User: The target is the Bacteriophage T5 Orf172 DNA-binding domain-containing protein from Vibrio.

Target sequence: MTKESKAEGCIYIILNGTNPNEIKIGLTVDPPQRLKSLFSTSVPAPFIPKKIWYVDDMREAEKIAHCYMDGHRINKKREFFFLVTPSMSHQWAKPDSEMCGFDSADFYIDQYAEVIEEHWSSNGINFKRINVASCFKSKWNN

Starting nanobody, numbered sequentially rather than by an antibody scheme: DVQLQASGGGSVQAGGSLRLSCVASQNLLGFFVLGWYRQVPGSQRERVALILNQITSYAGSVEGRFTISRDNAKNSIYLQMNNLKPEDSAVYYCRAANPRDYWGQGTQVTVSS

Reply: All structures and binding outcomes here are computed predictions, not measurements.

User: What does V33I do in the nanobody's CDR1?

Reply: It brings a large predicted loss. V33 rests against the target's F107 and Q111, and with isoleucine the model finds no reliable binding arrangement. The extra carbon may be too much for a snug site. The starting design remains the template.

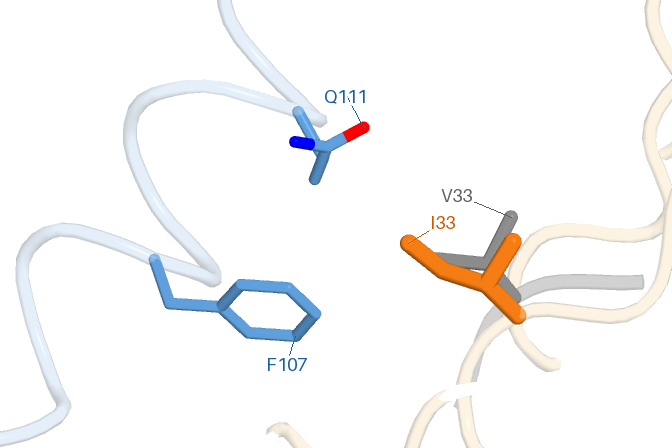
V33I beside target F107 and Q111, with the old side chain gray, the new one orange and target residues blue. In every panel, a dashed line is a polar contact in that particular model; a bond that most other predictions lack is treated as absent in the text.

User: How about L50F+N53G+I55H, all in CDR2?

Reply: The modelled interaction gets weaker, so the template stays. F50 meets target V115 more fully than leucine does, but G53 gives up asparagine's hydrogen bonds to target T85 and its contacts with H72 and M88. I55 lies against the target's Y68, M69, H72 and Y112, whereas histidine keeps only Y68. These losses plausibly outweigh the added contact, though no single mutation can be blamed.

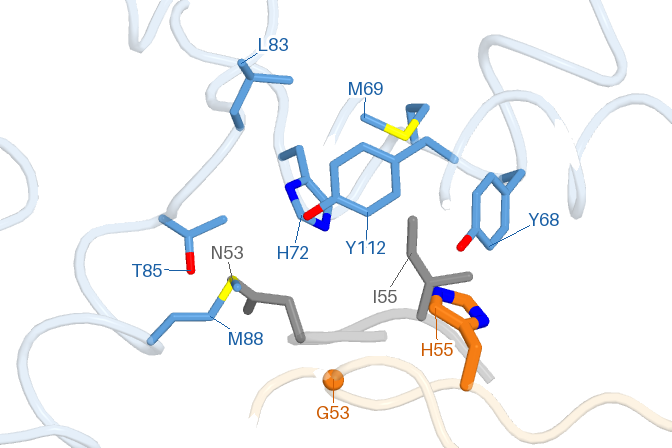
N53G and I55H with target Y68, M69, H72, T85, M88 and Y112.

User: And L29S+V33F+A59R?

Reply: This design is predicted to bind far more weakly and is dropped. In the template, L29 in CDR1 touches target Q91 and makes a backbone hydrogen bond to W92, while A59 in CDR2 only grazes target E118. The mutant has no dependable placement. A bulky ring at 33 would fit the crowding suspected with isoleucine, but the other mutations could contribute.

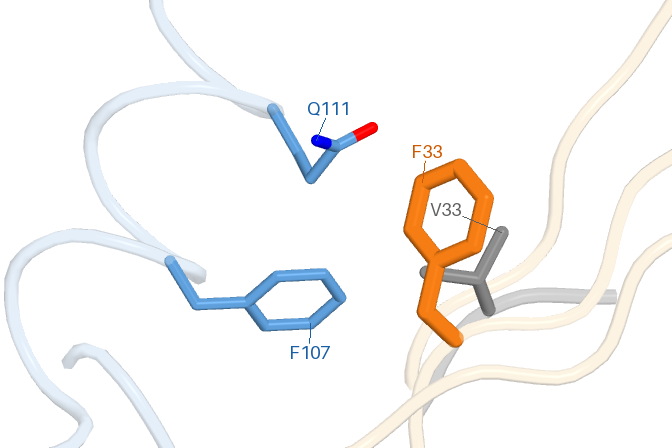
V33F next to target F107 and Q111.

User: What happens with G30V+Q54N+P99F?

Reply: Predicted binding is sharply reduced, and the template is unchanged. G30 in CDR1 brushes the target's W92 and M99, Q54 in CDR2 touches target T85 and hydrogen-bonds to S87, and P99 in CDR3 sits against target F107 and Y108. The model cannot place the mutant with confidence, so the three effects cannot be separated.

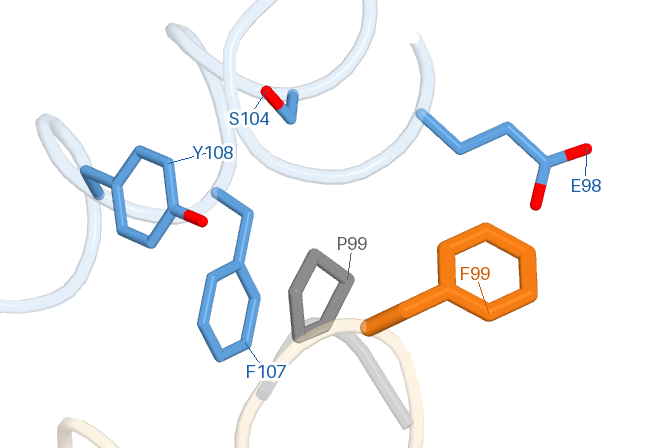
P99F laid onto the earlier design's pose, near target E98, S104, F107 and Y108.

User: What about P99F alone?

Reply: It is predicted to be very harmful by itself, and is not kept. Proline's contacts with target F107 and Y108 give way to no trustworthy complex. Phenylalanine might seem a natural partner for those aromatics, but its large, rigid ring may not fit beside them.

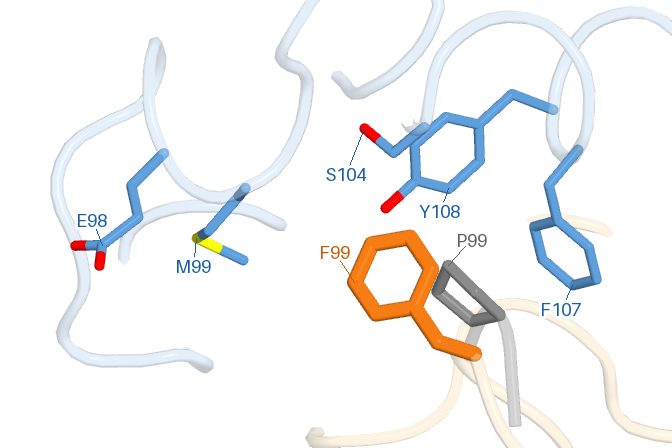
P99F with target E98, M99, S104, F107 and Y108.

User: How does N53D fare?

Reply: The modelled interaction gets stronger, and this becomes the template. Aspartate has nearly the shape of asparagine and keeps the same contacts with target H72, T85 and M88, including hydrogen bonds to T85's side chain and backbone. Its charged carboxylate may accept those bonds more strongly. Nearby, the nanobody's Q54 gains contact with target G71 and H72, although its F32 loses target V84 and its R95 loses a hydrogen bond to target Q111.

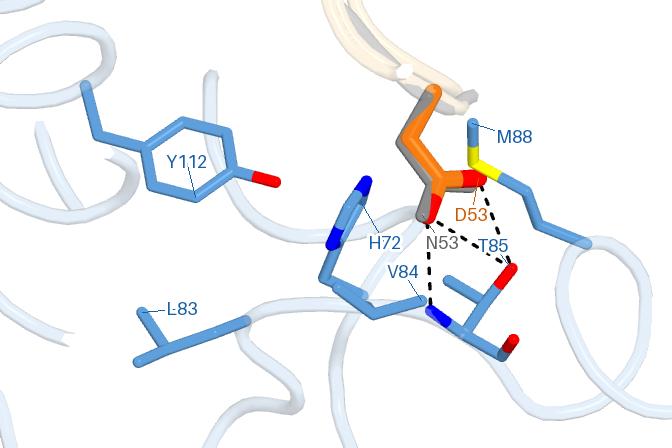
N53D among target H72, L83, V84, T85, M88 and Y112.

User: What does G30R do on that template?

Reply: Predicted binding is improved, so R30 is carried forward with D53. Glycine has no consistent target contact here, and arginine only skims target W92, while the nanobody's F32 regains target V84. So light a touch hardly explains the gain, and an indirect effect on how CDR1 sits is possible.

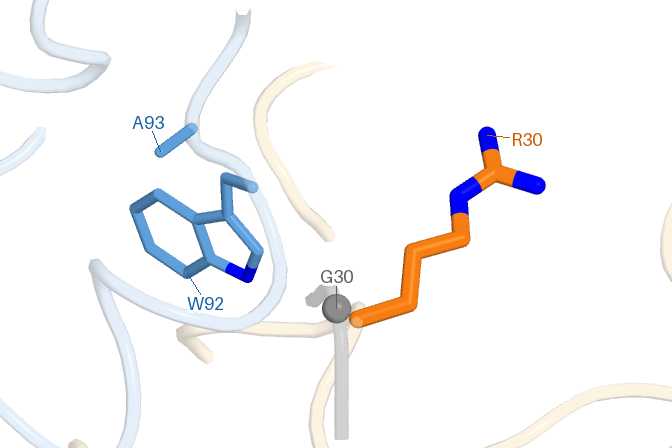
G30R near target W92 and A93.

User: And Q54D?

Reply: The result is a large predicted loss, and Q54 stays. In this template, glutamine lies against target H72 and T85, and its backbone hydrogen-bonds to H72. Aspartate leaves no convincing bound structure. It may be too short to preserve that fit, and it puts a second negative charge beside the nanobody's D53.

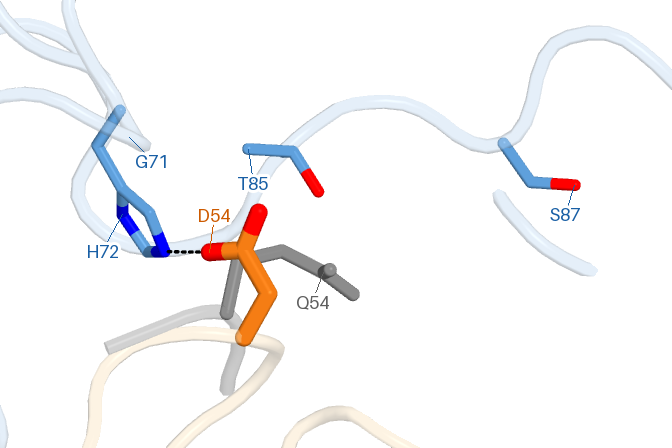
Q54D with target G71, H72, T85 and S87.

User: What about I55P?

Reply: On this template it is predicted to bind much more weakly, and it is set aside. Isoleucine covers the target's Y68, M69, H72 and Y112, while the proline design cannot be placed reliably. Proline offers less reach and restricts the backbone, which CDR2 may not accommodate with the rest of the nanobody as it stands.

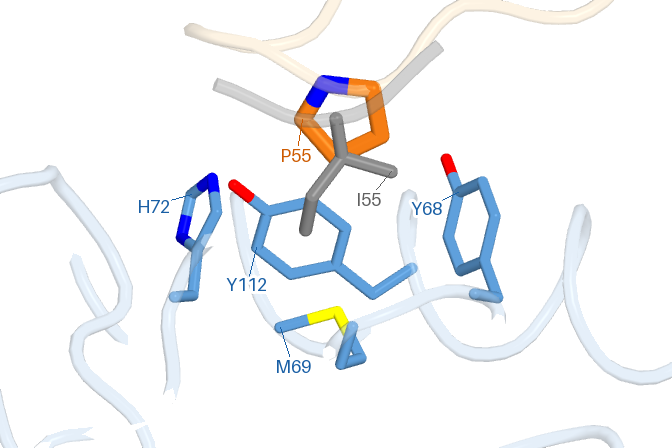
I55P facing target Y68, M69, H72 and Y112.

User: Suppose it comes as L29D+I55P+S57T?

Reply: Predicted binding is reduced, though less severely, and the template holds. D29 only brushes target Q91 and W92, without the backbone hydrogen bond seen with leucine. P55 retains just target Y68. In CDR2, T57 still touches target V115 but lacks serine's hydrogen bond to H119. All three positions give something up, so the contacts do not explain why this is milder than proline alone.

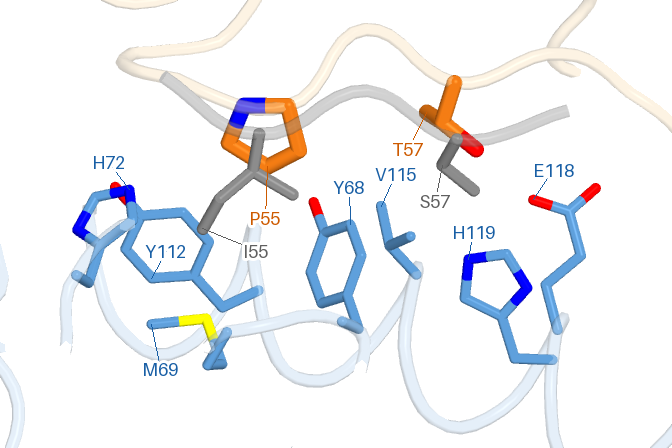
I55P and S57T with target Y68, M69, H72, Y112, V115, E118 and H119.

User: And L29G+I55P+P99R?

Reply: This combination is predicted to bind more tightly and becomes the template, retaining R30 and D53. G29 lightly touches target M88, Q91 and W92, without the hydrogen bond, and P55 again meets only target Y68. R99 trades proline's close contact with target F107 for glancing ones with F107 and E98. The nanobody's N98 shifts from target W92 to M99, its F32 loses target F107, and its Q54 loses the bond to target H72.

These contacts do not account for the gain. Flexible arginine may suit the acidic target E98, and glycine may let CDR1 adjust, but neither is tested alone. The effect of P55 evidently depends on the mutations around it.

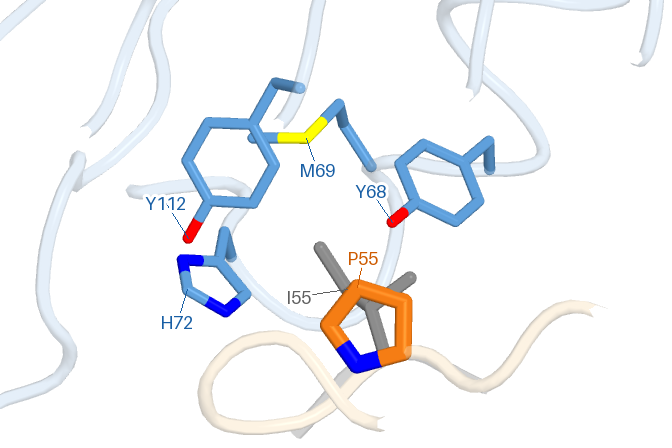
I55P beside target Y68, M69, H72 and Y112.

User: What does L52F do in CDR2?

Reply: The modelled interaction gets far weaker, so leucine stays. L52 nestles against target Q111 and Y112, and phenylalanine yields no credible complex. As at nanobody position 33, a larger hydrophobic side chain probably overfills the space against this helix.

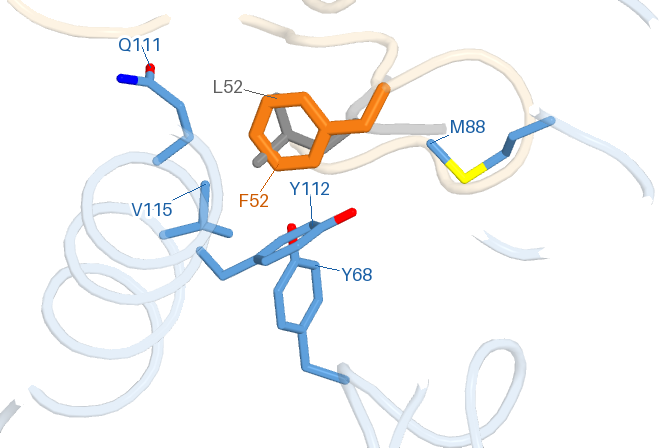
L52F among target Y68, M88, Q111, Y112 and V115.

User: How about G29D+Q54G+T56I?

Reply: It is a predicted loss and is not adopted. D29 grazes target S87, M88 and Q91, where glycine grazes M88, Q91 and W92. In CDR2, I56 stays as marginal to target Y68 as threonine is. G54 keeps only a faint touch on target H72 and loses T85. That seems the likeliest cost, despite new contacts from the nanobody's F32 to target F107 and from its D53 to target V84 and H72.

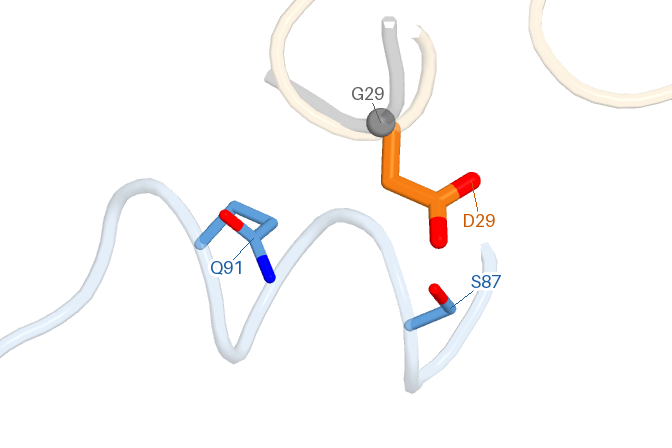
G29D near target S87 and Q91.

User: And Q54G+S57T+A97G?

Reply: Predicted binding is greatly reduced, leaving the template as it is. G54 again loses target T85 and most of its hold on H72. T57 sits more firmly on target V115 but drops serine's light contacts with Y68 and H119. In CDR3, G97 brushes target F107, where alanine has no lasting contact. New hydrogen bonds from the nanobody's D53 and R95 to target H72 and Q111 do not compensate.

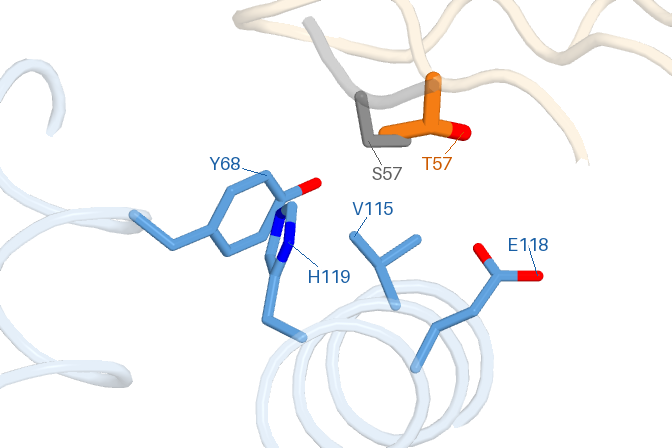
S57T with target Y68, V115, E118 and H119.

User: What does Q54G do by itself?

Reply: It is predicted to be strongly harmful, and Q54 is retained. Glutamine's contacts with target H72 and T85 disappear. The nanobody gains backbone hydrogen bonds from G29 to target W92 and from D53 to target H72, and its F32 reaches target F107, so added contacts need not mean a better design. Since aspartate also gives a large predicted loss, glutamine's length and neutral amide probably matter here.

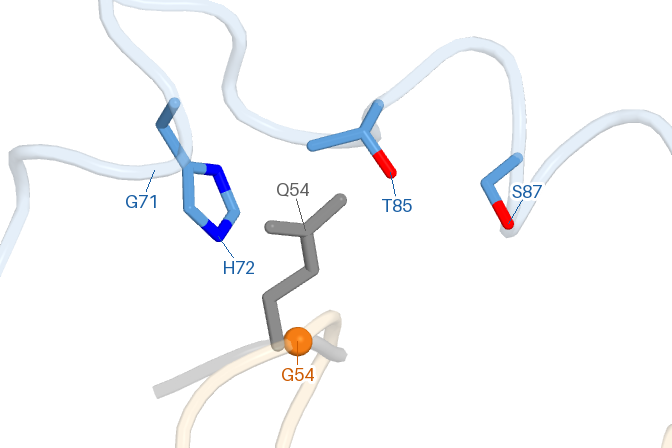
Q54G with target G71, H72, T85 and S87.

User: Which design is best overall?

Reply: The one carrying L29G+G30R+N53D+I55P+P99R. It shows a large predicted gain over the start, with a confidently modelled interface.

Its sequence: DVQLQASGGGSVQAGGSLRLSCVASQNLGRFFVLGWYRQVPGSQRERVALILDQPTSYAGSVEGRFTISRDNAKNSIYLQMNNLKPEDSAVYYCRAANRRDYWGQGTQVTVSS

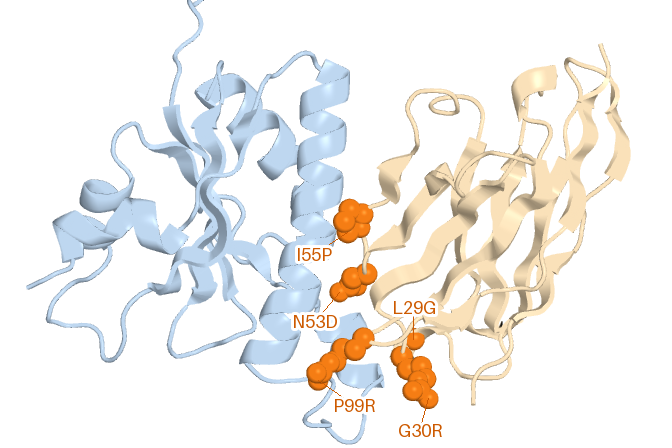
The whole final complex, with the target pale blue, the nanobody pale orange and side chains that differ from the start as orange spheres.

User: So what does this target want from a binder?

Reply: The predictions favor a close hydrophobic fit along the target's helix from F107 to Y112. The nanobody's aromatic F32 spans target V84, M88, Y108, Q111 and Y112, with compact V33 against target F107 and Q111, and L52 against target Q111 and Y112. Framework R47 supplies a positive charge for salt bridges to target E114 and E118, though neither it nor F32 is varied.

Around target H72 and T85, they favor a short hydrogen-bond acceptor at nanobody position 53, aspartate over asparagine, followed by glutamine at 54. The nanobody's P55 and N98 add contacts with target Y68 and M99, respectively. Arginine at nanobody position 30 is predicted to help despite little contact, while G29, P55 and R99 are supported only as a set.

The predictions argue against enlarging nanobody position 33 or 52, shortening 54, placing phenylalanine at 99, or introducing proline at 55 on its own.